# Reading a minibinder's interface with a Kazal-like domain

The target is a Kazal-like domain-containing protein from unclassified Myxococcales.

Target sequence: MGMRKLIRMVALVAPMVVWGCGDSAPEETLLEPRPTCIAYCANVIGECDAFMDVPGFEDVDEASCQQTCERNLRVEQAISPACGDAVETVFTCASELDCEDVDAWIAQEPAESFPCRSSILAADTACGRN

Starting binder: DVTKKEIKEIVKEILKLAKKVQKSGDKDEIKEFIEVLKEIALNNGFFLMILPFLKKLAKGKVKEAFKKFIKKLERELKALEK

Predicted structure:
Amino acid sequence: MGMRKLIRMVALVAPMVVWGCGDSAPEETLLEPRPTCIAYCANVIGECDAFMDVPGFEDVDEASCQQTCERNLRVEQAISPACGDAVETVFTCASELDCEDVDAWIAQEPAESFPCRSSILAADTACGRN
Amino acid sequence: DVTKKEIKEIVKEILKLAKKVQKSGDKDEIKEFIEVLKEIALNNGFFLMILPFLKKLAKGKVKEAFKKFIKKLERELKALEK
């Protein structure tokens, strides 16, 4: 019951949800992805196809990855500039991982030593999430 | 562009729904929740908390996944209220 309400509420509150609306097209829905997002998506999607075992994300391509990455960084920036910068550092770190480390990074396993853990903890601190 | 107020409302609604689905444990509700999270991530970018949650669900660690995800959402909501 509440799930369909949430989908509709997200579409109304976040007018950038283009394909969830259906009745009208937003005038400008595509963002210019920053170099960090291009590099990140080239690694995790292009090189590693790392979302193929993530439910719901199996068909994410580099272009949609880049859009989502840019939107995420803008959301974190809206919390604070320090938060946005710290999260961007996480994506930079992920862009440099080999594919086995990308999988571990996505899973955040093992909990005490997963790849890019220090940058994720720094982002949690900068965003006020600790 | 997305505003901090809009982000806060999205996080509040995800948190409310996550708690409902956690309590029910119903597999069909979990599937619908995954579809909601996909929509939110693709359009609003909550990657860093959503991806680990989904990966844990795929591994069958449902209880742990919801516990950790709900804690992350509560921290996010706190950060947005500042």
């Amino acid at each position: 019951m509440g799930m369909r309400k949430l989908i509709r509420m997200v579409a109304l509150v976040a007018p950038m949800v283009v394909w969830g609306c259906g009745d009208s097209a937003p005038e400008e829905t595509l963002l210019e992805p920053r170099p960090t997002c291009i590099a990140y998506c080239a690694n995790v999607i292009g090189e590693c196809d790392a979302f193929m075992d993530v439910p719901g994300f199996e068909d994410v391509d580099e272009a949609s990855c880049q859009q989502t990455c840019e939107r995420n960084l803008r959301v974190e920036q809206a919390i604070s500039p320090a938060c946005g910068d710290a999260v961007e550092t996480v994506f930079t770190c992920a862009s440099e991982l080999d594919c086995e480390d990308v999988d571990a990074w996505i899973a955040q396993e093992p909990a005490e030593s997963f790849p890019c853990r220090s940058s994720i903890l720094a982002a949690d601190t900068a965003c006020g999430r600790n | 562009d997305v505003t901090k107020k809009e982000i806060k409302e999205i996080v509040k609604e995800i948190l409310k729904l996550a708690k409902k689905v956690q309590k029910s444990g119903d597999k069909d509700e979990i599937k619908e929740f995954i579809e909601v999270l996909k929509e939110i991530a693709l359009n609003n970018g909550f990657f860093l908390m959503i991806l680990p949650f989904l990966k844990k669900l795929a591994k069958g660690k449902v209880k742990e996944a919801f516990k950790k995800f709900i804690k992350k959402l509560e921290r996010e909501l706190k950060a947005l209220e500042k």

Every structure and outcome here is a computed prediction, and none has been tested by experiment.

## Helices 2 and 3 and the binder's N-terminus

E39D yields a binder predicted to grip the target about as firmly as its parent, the starting design. Neither the glutamate nor the shorter aspartate makes steady contact with the target from this spot in helix 2, so the length probably matters little. The mutation is not kept.

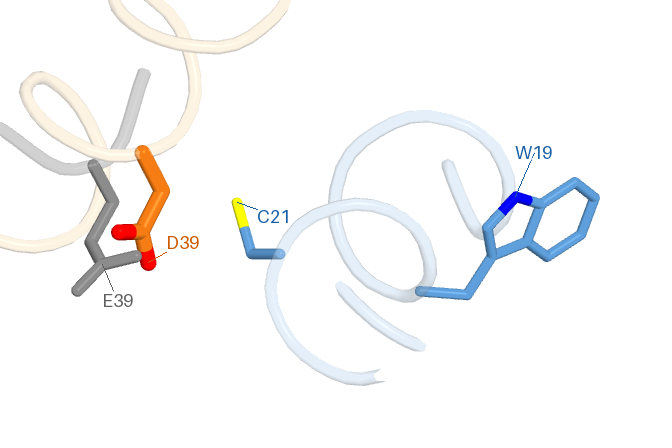
E39D, with the old side chain in gray, the new one in orange, and target residues W19 and C21 in blue. Each close-up shows one of several predicted models, with close polar atoms joined by dashes; the text goes by what most predictions agree on, which may be fewer bonds.

V2I/N43Q probably leaves the binder holding the target more tightly, by prediction. In the N-terminal loop, V2 has no steady partner, whereas the larger isoleucine reaches the target's V75. In helix 2, N43 only grazes target R71, and glutamine grazes A11 as well. The added hydrophobic contact is a plausible cause, but this step cannot separate the mutations. Both go into the new parent.

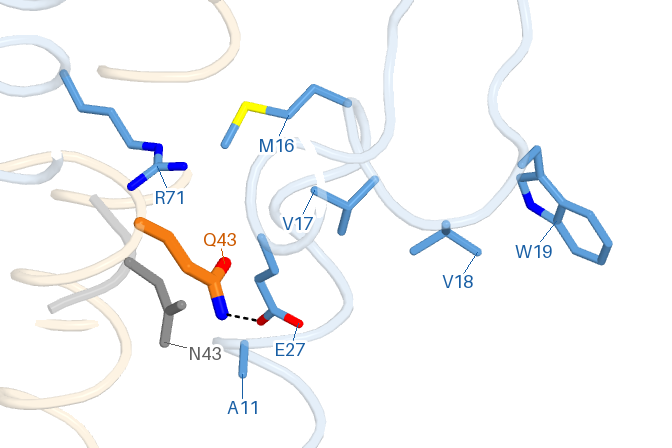
N43Q among target residues including A11, M16, W19 and R71.

With P52K, predicted affinity is compromised. The helix 3 proline rests against target Q108, and lysine adds a hydrogen bond to it. Meanwhile, binder K72 trades its own bond to Q108 for a salt bridge with target D124, and binder L48 and F46 lose contacts with target V90 and N72. These shifts may outweigh the new bond. Proline stays.

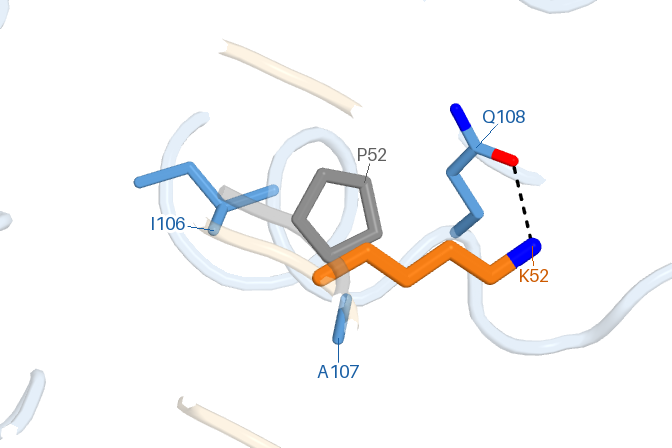
P52K beside target I106, A107 and Q108.

If K38R goes ahead, the parent is expected to be outperformed as a binder. The helix 2 lysine lies against target G56 and F57, hydrogen-bonds to the G56 backbone and pairs with D59. In this model, arginine retains only the G56 interactions, so the contacts do not explain the gain. K38R is carried forward.

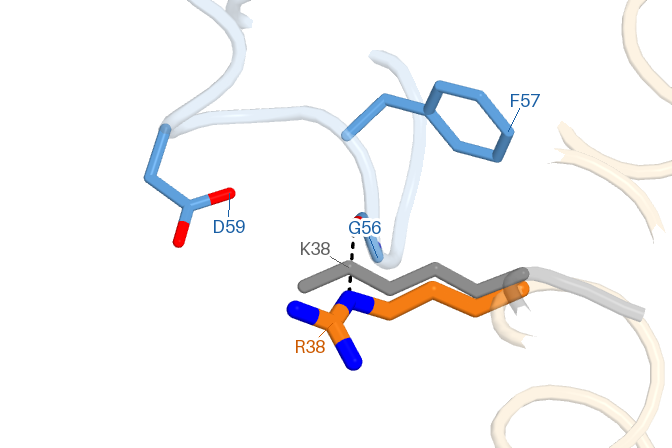
K38R with target G56, F57 and D59.

L51M gives a binder whose modelled grip is about as firm as the parent's. Leucine in helix 3 nestles against target F51 and F57, and flexible methionine reaches V54 too. Nearby, binder F47 exchanges target T68 for W105. This hydrophobic patch seems to accept either long, nonpolar side chain, and the parent keeps leucine.

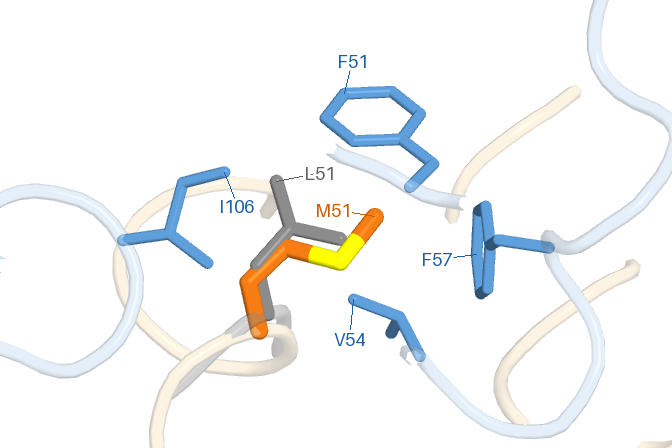
L51M among target F51, V54, F57 and I106.

## Along the target's N-terminal helix

E13A is predicted to leave binding about as tight as before. In the parent, this helix 1 glutamate only brushes target M9, and alanine similarly brushes V10. A carboxylate probably has little to offer these nonpolar neighbours. The parent is unchanged.

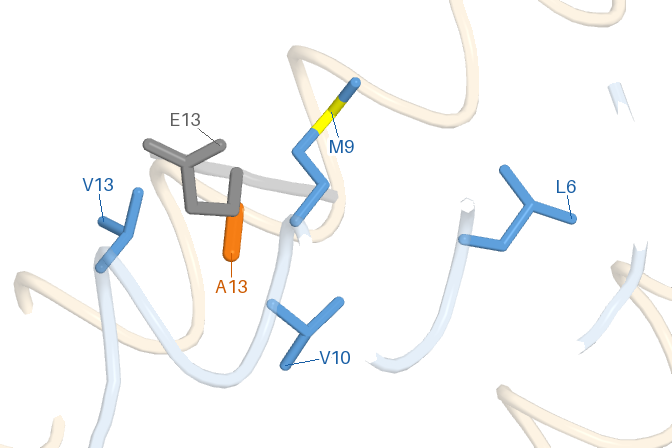
E13A facing target L6, M9, V10 and V13.

Computed affinity for E6A/Q43I is severely compromised. In helix 1, alanine settles against target V13, where glutamate only skimmed P15. In helix 2, isoleucine meets target V10 but cannot make the hydrogen bond to target E28 that Q43 forms in the current parent.

Helix 1 gains further packing, yet binder I2 leaves target V75, and binder F47 and L48 lose backbone hydrogen bonds to target N72 and Q108. The binder may be shifting at the expense of its central contacts, though neither mutation can be blamed alone. Both are dropped.

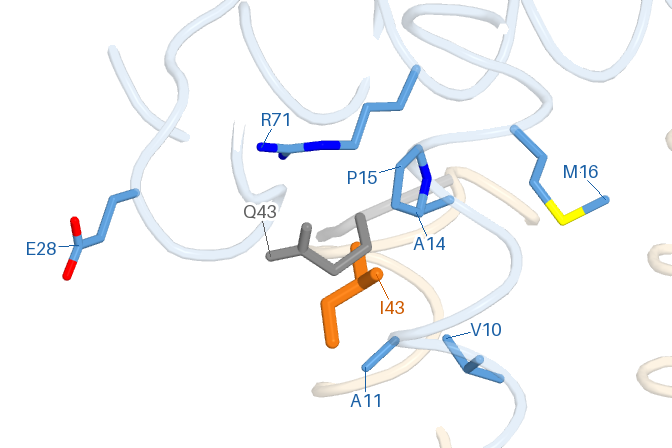
Q43I with nearby target residues, including V10, E28 and R71.

With E29K in place, the parent is expected to be roughly matched as a binder. The helix 2 glutamate leans on target M3, which lysine hardly reaches, while binder V36 picks up contacts with target M3 and L6. Neither side chain has a charged partner on the target, which may be why reversing the charge matters so little. E29 stays.

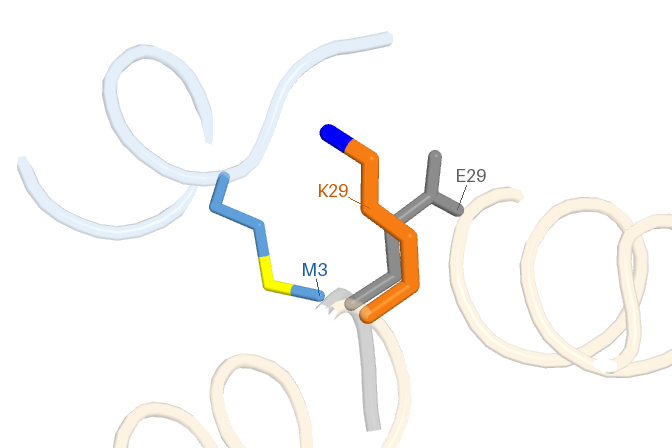
E29K next to target M3.

## Around the target's loops

L51V yields a binder predicted to grip less firmly than the parent. Valine keeps target F57 and gains V54, but no longer reaches the target's F51. Along helix 3, L48 also loses its backbone hydrogen bond to target Q108, and K55 its salt bridge to target D103. Since methionine is tolerated here, the position seems to need reach as well as hydrophobicity. Leucine remains.

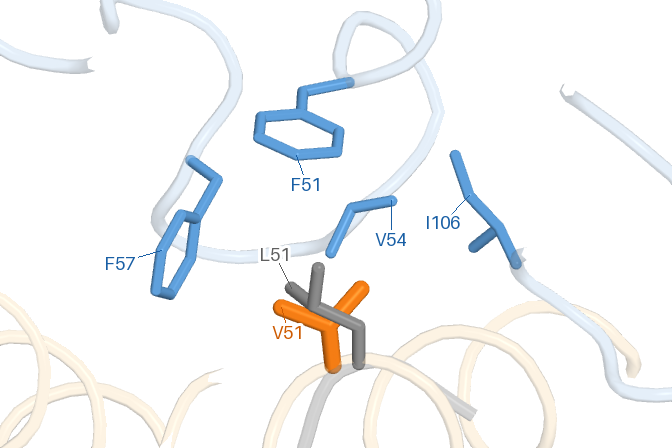
L51V among target F51, V54, F57 and I106.

G45T/A79N is expected to leave the binder holding on far less tightly. Loop residue G45 lightly touches target T68 and N72, while threonine lies against V75. In helix 4, asparagine keeps alanine's contact with target G128 and adds a hydrogen bond to its backbone. These gains do not explain the drop. The loop may need glycine's backbone freedom, but the mutations are not tested separately, and neither is kept.

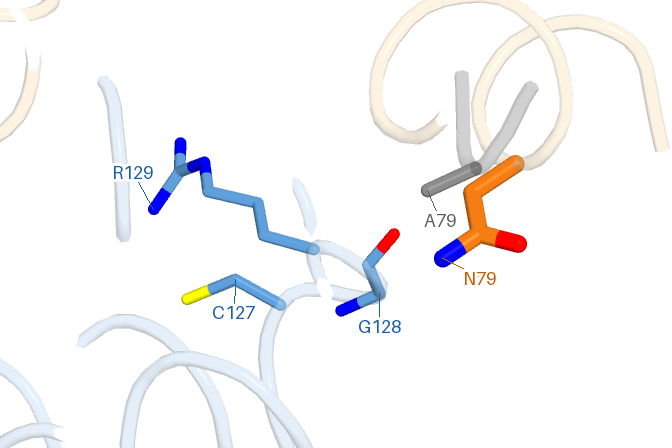
A79N beside target C127, G128 and R129.

For L54N, predicted affinity is improved. The helix 3 leucine sits against target V54 and F57. Asparagine gives up that packing for a hydrogen bond to the backbone of target P55, and binder F47 gains contact with target Y40. Even a hydrophobic loop has polar backbone groups, and satisfying one may be worth more here than the lost packing. L54N joins the parent.

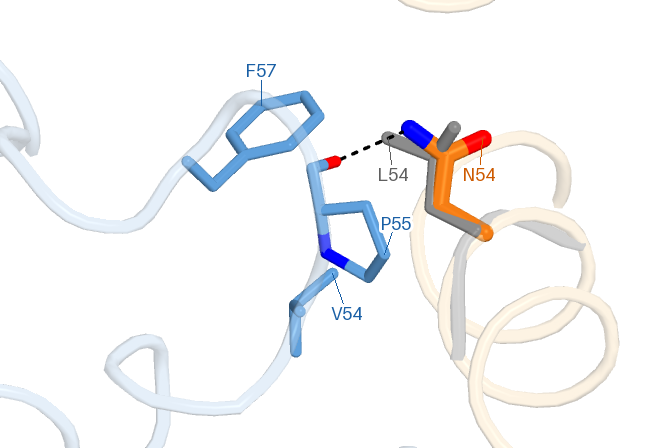
L54N alongside target V54, P55 and F57.

## The aromatic pocket and its rim

If F47Y/V62T goes ahead, the parent is predicted to be the better binder. F47, in helix 3, occupies a pocket lined by target Y40, F51, T68, C69 and F91. Tyrosine preserves the backbone hydrogen bond to target N72 but loses C69 and F91. Binder position 62, in helix 4, has no steady target contact either way. That points toward the tyrosine without isolating it, and the pair is set aside.

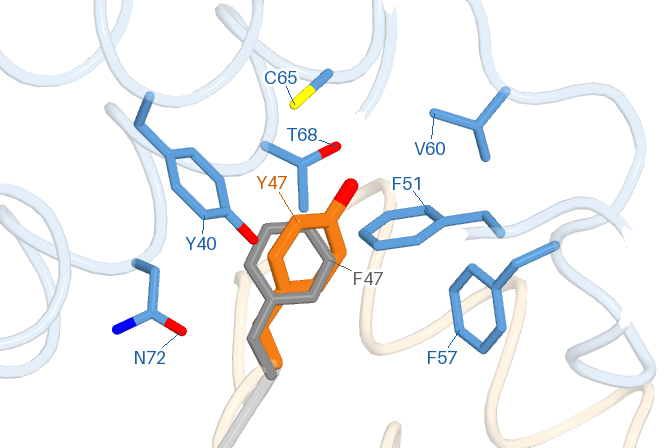
F47Y, from F47Y/V62T, with target residues including Y40, F51, T68 and N72.

F47Y alone gives a binder with a weaker modelled grip than the parent's, so the loss does not require V62T. Tyrosine keeps target F51 and T68 and picks up F57, but loses Y40, C69, F91 and the backbone bond to N72. Its hydroxyl probably fits poorly in this largely nonpolar pocket. Phenylalanine stays.

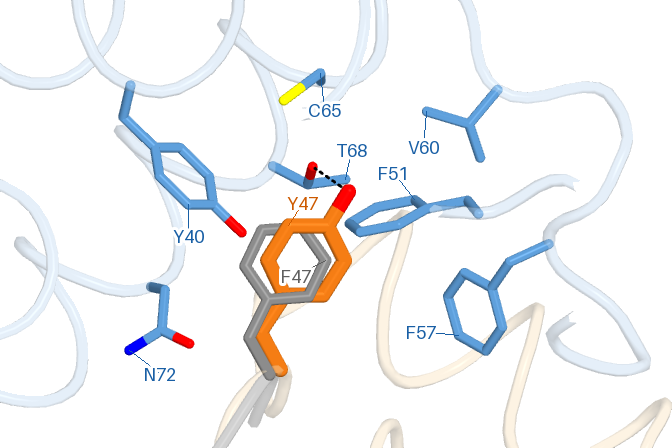
F47Y on its own, near target Y40, F51, F57, T68 and N72.

L42H probably loosens binding, according to the prediction. At this helix 2 position, both residues use their backbone to hydrogen-bond with target R71. Elsewhere, binder F47 loses target Y40, while binder Q43 and R75 gain target V10 and N130. The more polar histidine may disturb the neighbouring pocket, although its own contacts offer no explanation. It is not kept.

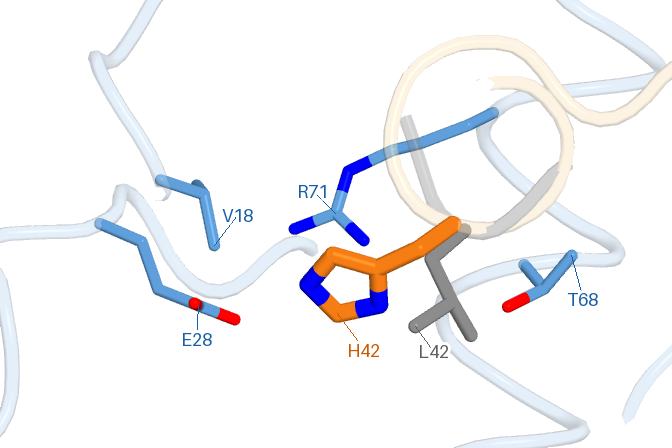
L42H with target V18, E28, T68 and R71.

Predicted affinity for L42E/P52K falls sharply. Glutamate loses leucine's backbone hydrogen bond to target R71 and only skims T68 and R71, while lysine again bonds to target Q108. Amid other packing shifts, binder F47 swaps target C69 for F57, and binder K55 loses its salt bridge to target D103. The drop exceeds that of P52K on an earlier parent, hinting that glutamate adds a cost. The parent stands.

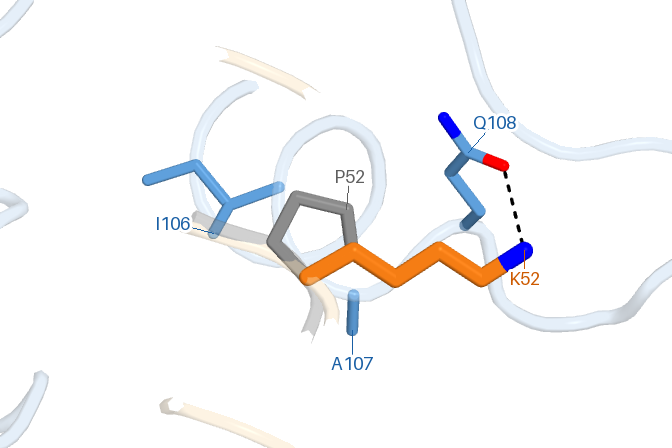
P52K, from L42E/P52K, beside target I106, A107 and Q108.

Against F47Y/P52K, the parent is expected to remain the better binder. Tyrosine loses target C69 but gains packing on F57 and N72 and a hydrogen bond to Y40, and lysine bonds to target Q108. Binder L48 moves from target V90 to F91 and W105, while binder E13 and K56 let go of target L6 and A107. The new bonds apparently cannot rescue mutations that each fare worse alone, and neither is adopted.

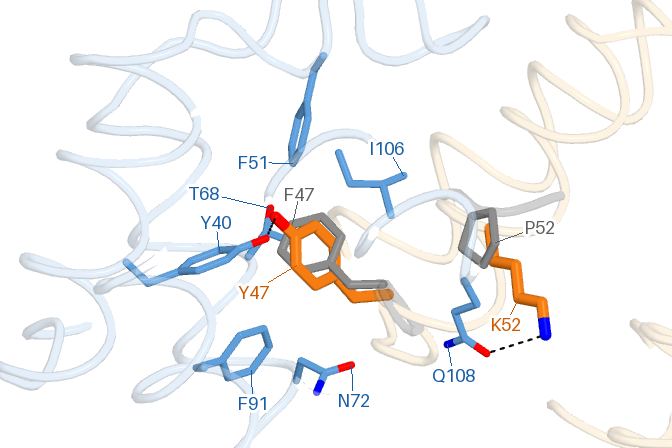
F47Y/P52K with target residues including Y40, F51, N72, F91 and Q108.

## The interface as a whole

The best design carries V2I/K38R/N43Q/L54N and is predicted to bind far better than the starting one, with a confidently modelled interface.

Final binder: DITKKEIKEIVKEILKLAKKVQKSGDKDEIKEFIEVLREIALQNGFFLMILPFNKKLAKGKVKEAFKKFIKKLERELKALEK

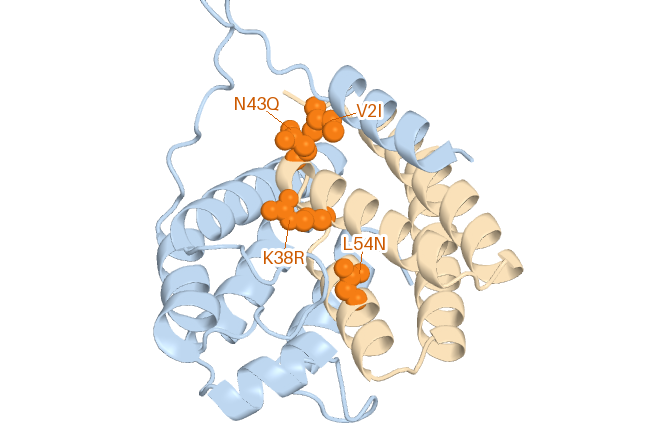
The final complex, with the target in pale blue, the binder in pale orange and the mutated side chains as orange spheres.

The predictions favor a hydrophobic centre on binder helix 3: phenylalanine at 47 in the pocket around target Y40, F51 and F91, L48 against target V87 and V90, and leucine or methionine at 51 to reach target F51 and F57. Binder L17, V36 and I40, which these steps never vary, cover the target's N-terminal helix.

Around that centre, they favor arginine at binder position 38 and asparagine at 54, which hydrogen-bond to the target's backbone at G56 and P55. In the final model, R38 also pairs with target D59, and binder K55, K56 and K59 meet the acidic target residues D53, D103 and E109. Binder I2 and Q43 are favored as a pair, while positions 13, 29 and 39 tolerate the substitutions tried.

On the binder, the predictions disfavor tyrosine at 47, short valine at 51, lysine in place of P52 and histidine in place of L42, and they weigh most heavily against E6A/Q43I, G45T/A79N and L42E/P52K. Several of these add hydrogen bonds or packing, so judge any new contact alongside what happens to the rest of the interface.